Engineer: How does a small protein hold on to a site where serines, threonines and charged groups, all comfortable in water, lie among a few aromatic rings? That is the problem posed by NADH:FMN oxidoreductase from Rhodococcus erythropolis.

The target sequence is: MSDKPNAVSSHTTPDVPEVAATPELSTGICAGDYRAALRRHPAGVTVVTLDSGTGPVGFTATSFSSVSLEPPLVSFNIAETSSSINALKAAESLVIHLLGEHQQHLAQRFARSADQRFADESLWAVLDTGEPVLHGTPSWMRVKVDQLIPVGDHTLVIGLVTRVHAEEDDESAAAPLLYHEGKYYRPTPLGQ

The starting minibinder, of 63 residues, is: QSAMSDEEFNEFIKRLRDQSDNPGFYDFGIPDDELEELLERALAAARSEEDRAVLRFFLRYVR

Predicted starting complex, target first:
């Protein structure tokens, strides 16, 4: 006794008890495990600055990466909950500062209260293109925003590098500032 | 434990929204257990769903 002549299954999506996949695999690991794993990964410390049209905006970023040589692209992420998100989404250009080991105070200032970031005008100046630049930074680059890609709870920013600046005094050229497990470090070379 | 004043709440929410970086590298300047307590107090005091959404996100982060 077979009733398989029914053509219903030929035009529908496959019979889908498979829709009931294992839920944990479809959602990824929990936030605590994610955070614990990534805490072990060291990062270079940067500060991103821009002109919002109504004043300077800036924030610390540890997600900076090289992306492409031709064209010369870099990337970083910004949280969708960030008080800087709307200014960043409207910006055409920005500056990315690769902080030196002596600039922990700037990393902390730009990671915390936004209304205090630019309050000390001795710390920064404005480029002729309008972007704030932080004094004493060993290396910074001016970037034209190329793409804004929403990814989960962040926006991935892709930018085209249009200018670079490097401190000319290589004897005093600061080693980069690193961030690892909630602490700031300077690198130490492994042997010569 | 104690109720959070409106001024304390607004300052804390602003501090959360001023976190711009990767979820693994937020710097609040306090230990995680203190942060969780503040987040729970703030959630009890929240008056908008927008603020509750931010608070729940950071509770997932710290837990």
């Amino acid at each position: 006794m077979s009733d398989k002549p029914n053509a219903v299954s030929s035009h529908t999506t496959p019979d889908v008890p498979e829709v009931a996949a294992t839920p944990e695999l479809s959602t990824g690991i929990c936030a605590g495990d994610y955070r614990a794993a990534l805490r072990r990964h060291p990062a270079g410390v940067t500060v991103v600055t821009l002109d919002s049209g109504t004043g300077p905006v800036g924030f610390t970023a540890t997600s900076f990466s090289s992306v492409s040589l031709e064209p010369p692209l870099v990337s970083f992420n910004i949280a969708e909950t960030s008080s800087s998100i709307n200014a960043l989404k409207a910006a055409e250009s920005l500056v990315i500062h690769l902080l030196g080991e002596h600039q922990q105070h700037l990393a902390q200032r730009f990671a915390r209260s936004a209304d205090q970031r630019f309050a000390d005008e001795s710390l920064w100046a404005v480029l002729d293109t309008g972007e704030p630049v932080l004094h004493g930074t060993p290396s910074w680059m001016r970037v034209k925003v190329d793409q804004l890609i929403p990814v989960g709870d962040h926006t991935l920013v892709i930018g085209l590098v249009t200018r670079v600046h490097a401190e000319e005094d290589d004897e005093s050229a600061a080693a980069p500032l690193l961030y690892h497990e909630g602490k700031y470090y300077r690198p130490t070379p492994l042997g010569q | 434990q104690s109720a959070m004043s409106d001024e304390e709440f607004n300052e804390f929410i602003k501090r959360l929204r001023d976190q711009s970086d990767n979820p693994g590298f937020y710097d609040f300047g306090i230990p995680d257990d203190e942060l969780e307590e503040l987040l729970e107090r703030a959630l009890a005091a929240a008056r908008s769903e927008e603020d509750r959404a931010v608070l729940r996100f950071f509770l997932r982060y710290v837990r």

Analyst: Polar groups that give up water need new hydrogen-bond partners, while rings offer surface to pack against. The structures and outcomes I describe are plausible computed predictions, unverified by experiment.

Engineer: Each design builds on the best design so far. What do the binder replacements R47K and E49P do?

Analyst: Neither R47, in a loop, nor E49, in helix 3, touches the target steadily. The pair leaves the score about level and is not kept. The model cannot place this binder reliably, so contacts offer no explanation.

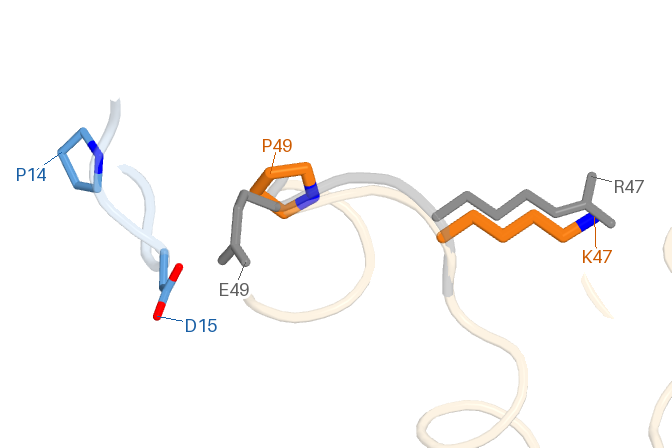
E49P and R47K are shown with target P14 and D15, with old side chains gray, new ones orange and target residues blue. In every panel, a dashed line is a polar contact in that particular model; the discussion ignores those that don't recur across predictions.

Engineer: What about D18V, Y61R and R63H?

Analyst: D18 in helix 1 hydrogen-bonds to target S83, A114 and R117. Y61 in helix 3 rests against target R35, and the terminal R63 grazes target G32. This design is predicted to weaken binding, and its placement is uncertain. Valine cannot make aspartate's side-chain hydrogen bonds, and arginine may repel target R35, but neither effect is isolated.

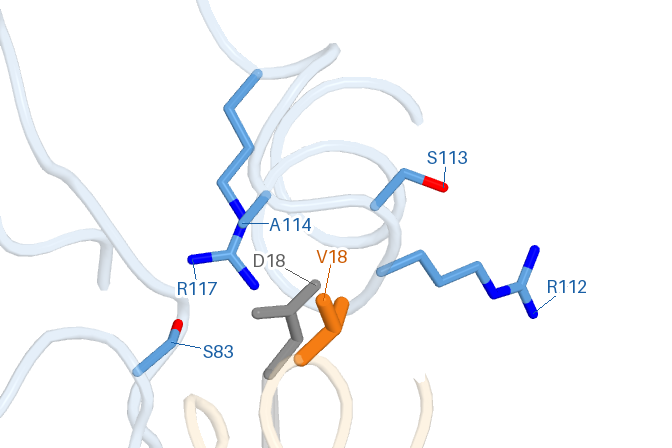
D18V is shown with target S83, S113, A114 and R117.

Engineer: And S5T, E7A and F25P?

Analyst: S5 in the opening loop and E7 in helix 1 have no lasting target contacts, while loop residue F25 lies against target T62 and Y179. The set is predicted to be harmless, but is not kept. Proline retains both partners, and its backbone and that of Y26 hydrogen-bond to target Y179, perhaps offsetting a lost salt bridge between D27 and target R112.

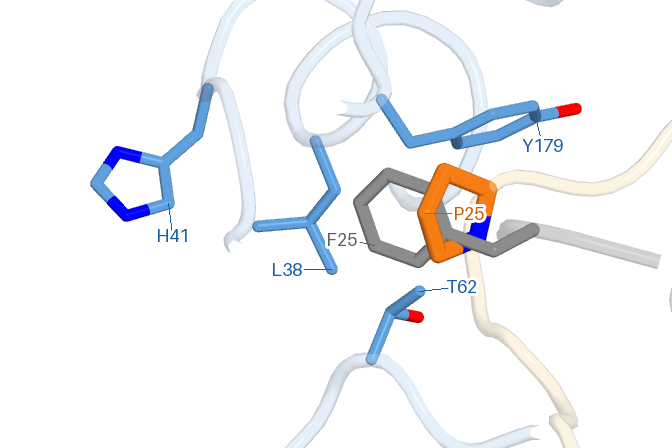
F25P is shown with target T62 and Y179.

Engineer: How do R17H, N22S and F25Y fare?

Analyst: R17 in helix 1 shares a backbone hydrogen bond with target S83. In the following loop, N22 hydrogen-bonds to target T62, which F25 also touches. Predicted binding hardly changes, so the starting design stays. The geometry is too uncertain to say which contacts survive.

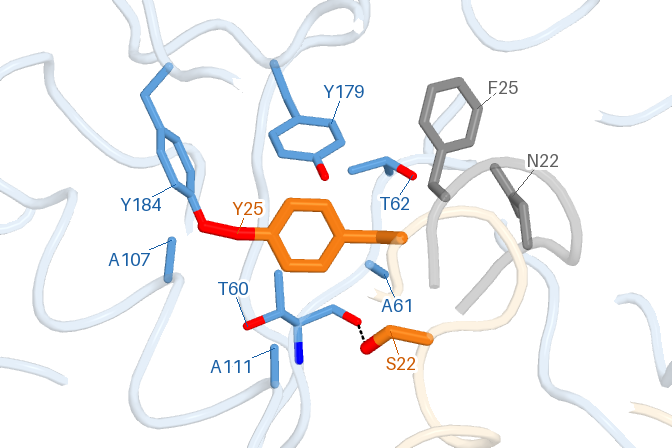
F25Y and N22S are shown with target T60, T62, Y179 and Y184.

Engineer: What happens with D21L and Y61D?

Analyst: D21 in helix 1 hydrogen-bonds to both the backbone and side chain of target T62, and Y61 leans on target R35. The design is inferior by the score, with no dependable pose. Leucine may leave polar partners unsatisfied, though losing the tyrosine ring could also be responsible.

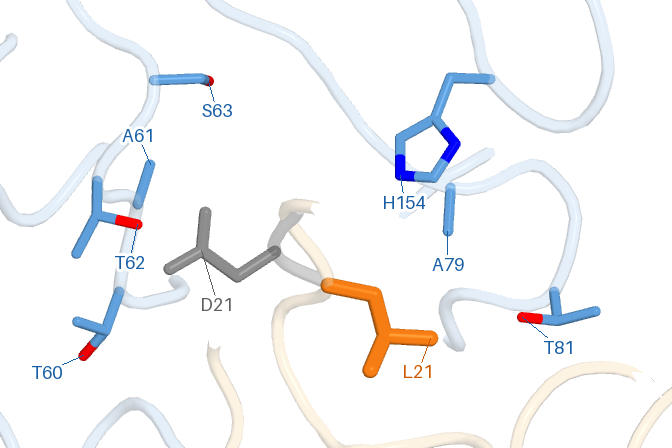
D21L is shown with target A61, T62 and H154.

Engineer: Suppose helix 3 takes F57N and Y61I.

Analyst: F57 lies against target D153, and Y61 against target R35. The pair is predicted to be harmless, without a gain to carry forward. The binder shifts: N57 has no steady partner, the I61 backbone bonds to target R35, and P23 trades target H154 for target T60, T62 and Y179. That rearrangement may compensate for the missing rings.

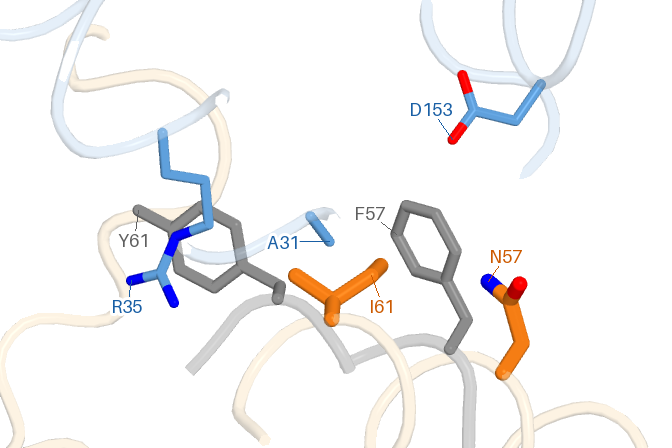
Y61I and F57N are shown with target A31, R35 and D153.

Engineer: What does A53K do alone?

Analyst: A53, in helix 3, has no regular contact with the target. The replacement is predicted to strengthen binding, making this the best design so far. Lysine finds no steady partner either, so the contacts do not explain the gain.

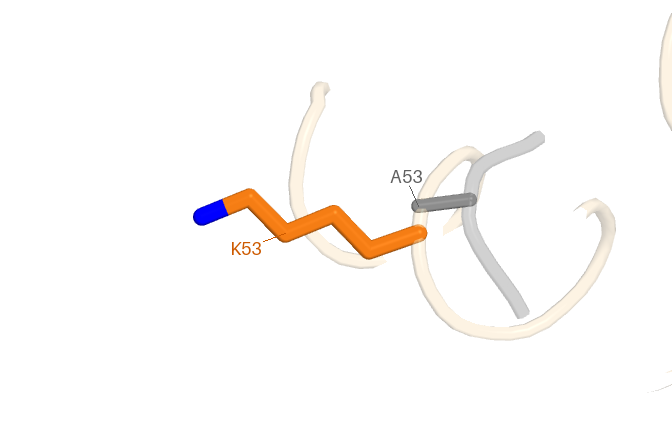
A53K is shown with no target residue near enough to draw.

Engineer: With K53 in place, what about R15E, F25M and V62L?

Analyst: R15 in helix 1 has no stable partner, F25 now rests on target Y179, and V62 in helix 3 brushes target R35. The design is slightly superior by the score, and all three are kept. In a shifted pose, E15 hydrogen-bonds to target S113 in place of binder K14, M25 fits against target T60, T62, Y179 and Y184, and the L62 backbone bonds to target R35. Flexible methionine may follow that patch better than a rigid ring, but the credit cannot be divided.

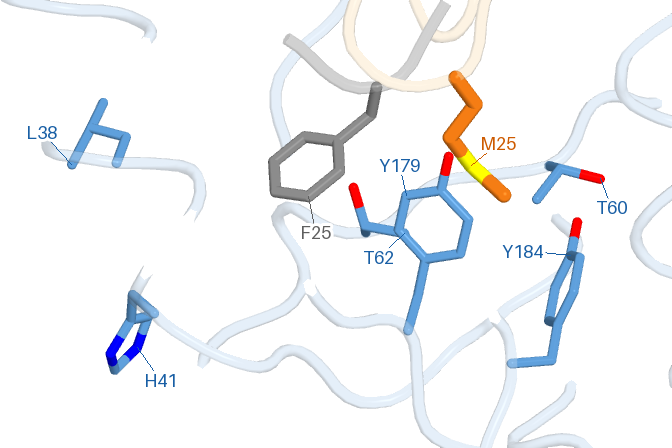
F25M is shown with target T60, T62, Y179 and Y184.

Engineer: How does D27S compare?

Analyst: Loop residue D27 forms a salt bridge with target R112. Serine is predicted to be harmless, though aspartate stays. S27 still touches that arginine, which suggests that the charge pair contributes little.

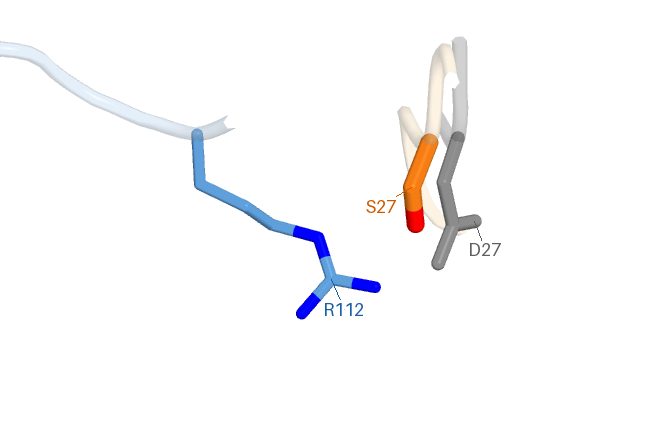
D27S is shown with target R112.

Engineer: And L62Y?

Analyst: L62 bonds through its backbone to target R35. The replacement is predicted to be harmful. Tyrosine only skims that arginine, E15 loses target S113, and F57 loses target A79, although D21 gains hydrogen bonds. The larger ring may disturb how the binder sits.

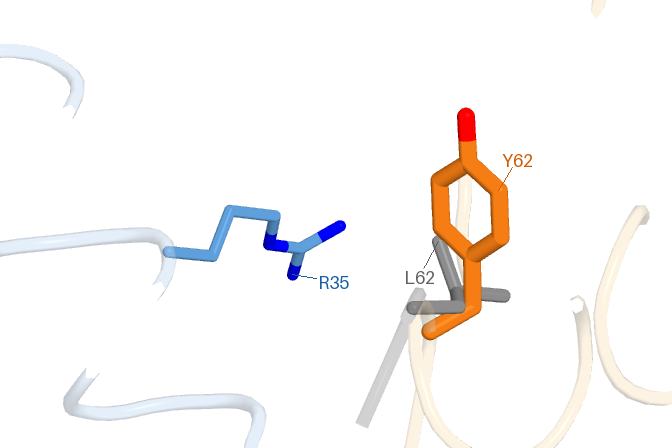
L62Y is shown with target R35.

Engineer: What comes of S20M?

Analyst: S20 in helix 1 nestles against target T81 and S82, hydrogen-bonding to the threonine. Methionine is predicted to weaken binding greatly, and no reliable pose emerges. A long side chain without a hydroxyl probably does not fit this close polar spot.

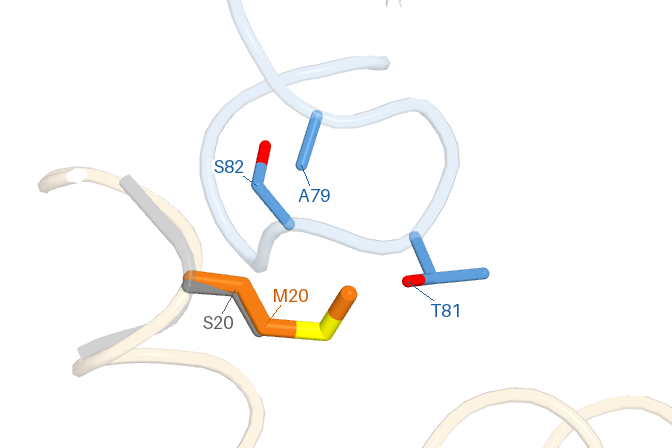
S20M is shown with target A79, T81 and S82.

Engineer: What about two tyrosines, R17Y and K53Y?

Analyst: R17 lies against target S83 and shares a backbone bond with it, while K53 just reaches target T81. The score is about even, so neither is adopted. Y17 keeps the backbone bond, both rings touch target T81, and Y53 hydrogen-bonds to target E80. Meanwhile F57 loses target T81 and H154, so gains and losses may cancel.

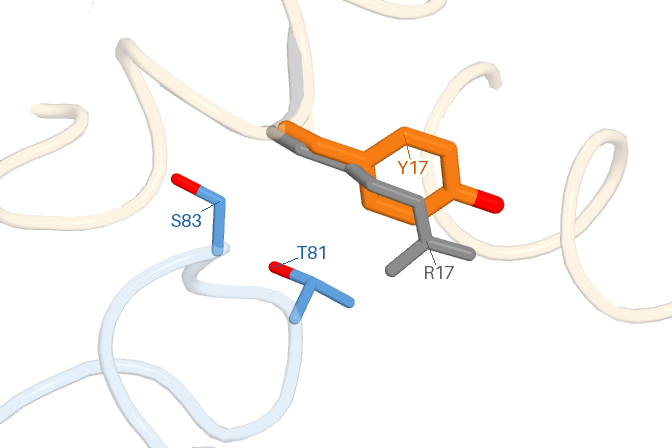
R17Y is shown with target T81 and S83.

Engineer: How do M25L and L62E turn out?

Analyst: M25 spans target T60, T62, Y179 and Y184, and the L62 backbone holds target R35. By the score, this design is far inferior. L25 gains a backbone bond to target Y179 but loses target T60 and Y184, and E62 hardly meets target R35 despite its opposite charge. Branched leucine may lack methionine's reach, though either replacement could cause the loss.

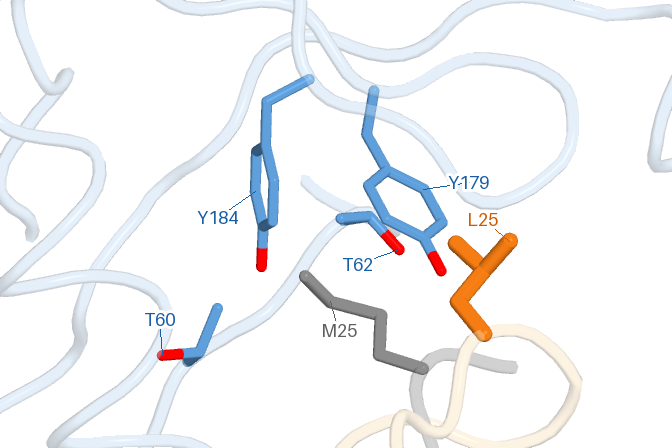
M25L is shown with target T60, T62, Y179 and Y184.

Engineer: And L38R with F58W?

Analyst: Neither L38 in helix 2 nor F58 in helix 3 consistently meets the target. The pair is predicted to be helpful, and both enter the best design so far. The new residues also lack steady target contacts. An effect on the binder's own fold is possible, but the interface gives no explanation.

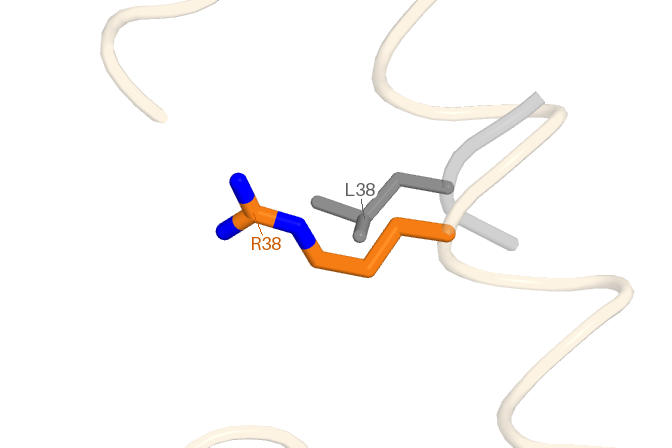
L38R is shown with no target residue within drawing range.

Engineer: What does Y61D do on its own?

Analyst: Y61 lies along target R35 and bonds to it through the backbone. Aspartate is predicted to be very harmful, leaving the binder's position unresolved. Since isoleucine was tolerated in an earlier combination, while designs with arginine or aspartate here fell back, this position probably prefers uncharged bulk against the target's arginine.

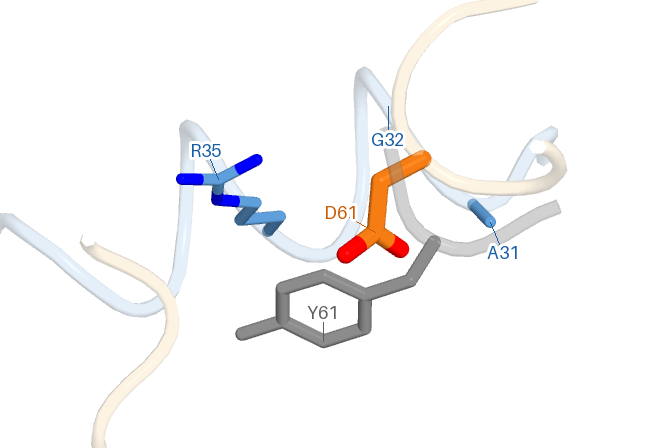
Y61D is shown with target A31, G32 and R35.

Engineer: What about G24A?

Analyst: Loop residue G24 makes glancing contact with target Y179. Alanine neither strengthens nor weakens predicted binding appreciably, and is not kept. Its contact is just as faint, while D21 gains a bond to target S84 and D27 loses target R112. The loop seems to have room for a methyl group.

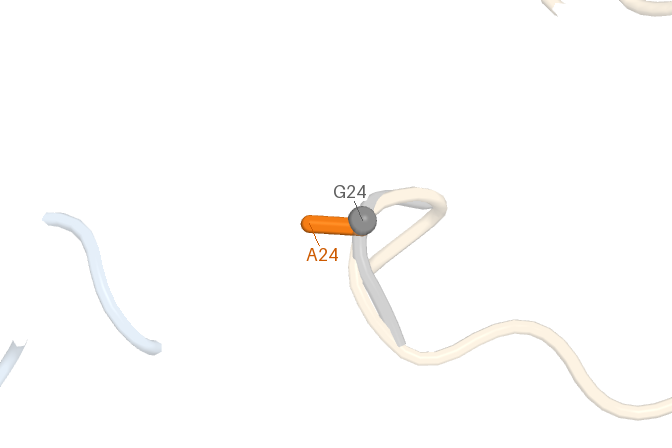
G24A is shown with no target residue close enough to include.

Engineer: How about E15R and M25A?

Analyst: E15 hydrogen-bonds to target S113, and M25 covers its patch of threonines and tyrosines. Together the replacements are predicted to weaken binding sharply. R15 has no steady partner, although K14 picks up target S113. A25 retains only target Y179, and its loop neighbors N22 and D27 lose contacts too. Alanine probably leaves the patch underfilled, but the charge reversal may contribute.

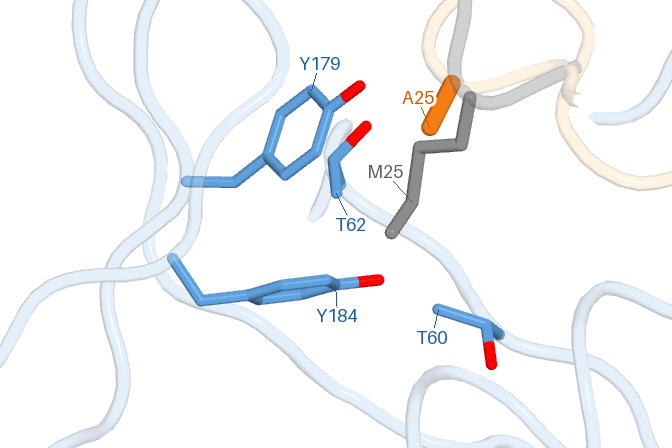
M25A is shown with target T60, T62, Y179 and Y184.

Engineer: What follows from S2G and D27N?

Analyst: S2, in the opening loop, has no lasting target contact, and D27 pairs with target R112. These are predicted to be harmless, and the best design so far stands. Asparagine touches the arginine without a salt bridge, again suggesting that the charge is dispensable.

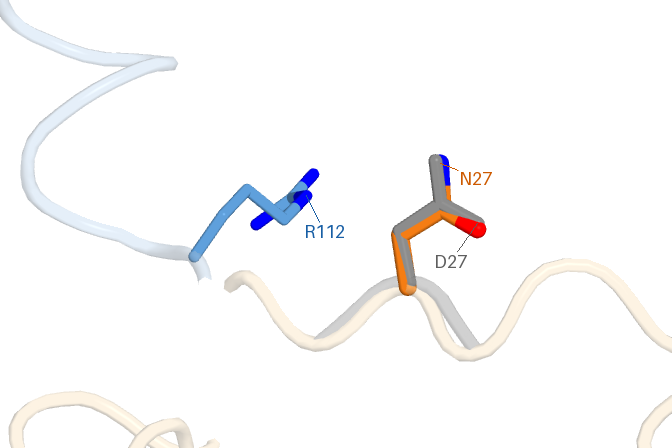
D27N is shown with target R112.

Engineer: And D27S, R38L and S48T?

Analyst: D27 pairs with target R112, whereas R38 in helix 2 and S48 in a loop have no regular target partner. The design is neither superior nor inferior by the score, and is not kept. None of the new residues holds the target steadily, but R60 gains a salt bridge with target D153. Restoring L38 without cost hints that F58W mattered more in the earlier pair, though the accompanying replacements leave that uncertain.

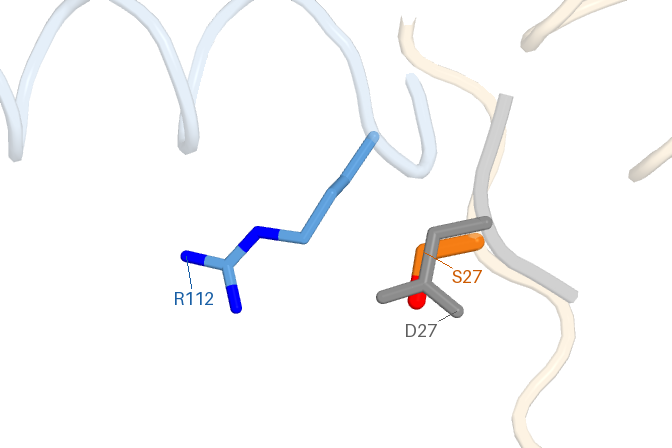
D27S is shown with target R112.

Engineer: Which design is best overall?

Analyst: The one carrying R15E, F25M, L38R, A53K, F58W and V62L. It is far superior to the start by the score, and its interface is predicted with moderate confidence.

Its sequence is: QSAMSDEEFNEFIKELRDQSDNPGMYDFGIPDDELEERLERALAAARSEEDRKVLRFWLRYLR

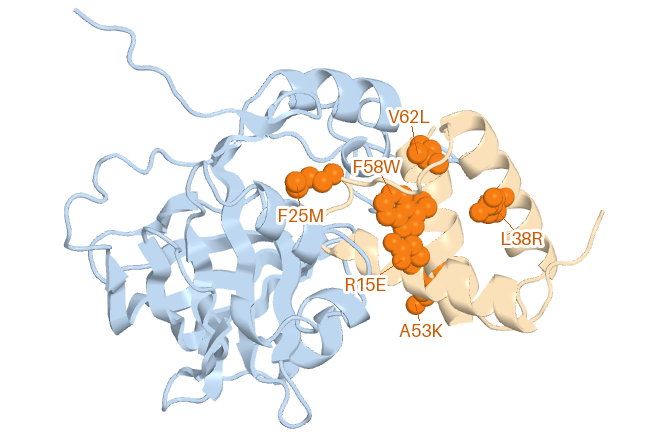
The whole final complex shows the target in pale blue and the binder in pale orange, with side chains that differ from the start as orange spheres.

Engineer: So what does this target want from a binder?

Analyst: In helix 1, the predictions favor short polar side chains: D18 beside target S83 and A114, S20 against target T81 and S82, and D21 bonding to target S82, S84 and R117. K14 and E15 add contacts with target D115 and S113. In the loop, they favor methionine at position 25, reaching target T60, T62, Y179 and Y184, although that preference rests on combined replacements. The charge at binder position 27 appears optional.

In helix 3, they favor uncharged bulk at position 61 and leucine at 62, both beside target R35. F57 covers target A79, T81, D153 and H154, though an earlier design tolerated its loss. Positions without steady target contacts deserve attention too, since A53K and the pair L38R and F58W improved predicted binding.

The clearest things to avoid, each seen alone, are methionine at binder position 20, aspartate at 61 and tyrosine at 62. With less certainty, the predictions also disfavor hydrophobic replacements for D18 or D21, leucine or alanine in place of M25, and glutamate in place of L62. An acid placed near target R35 appears to be a poor substitute for a side chain that fits there.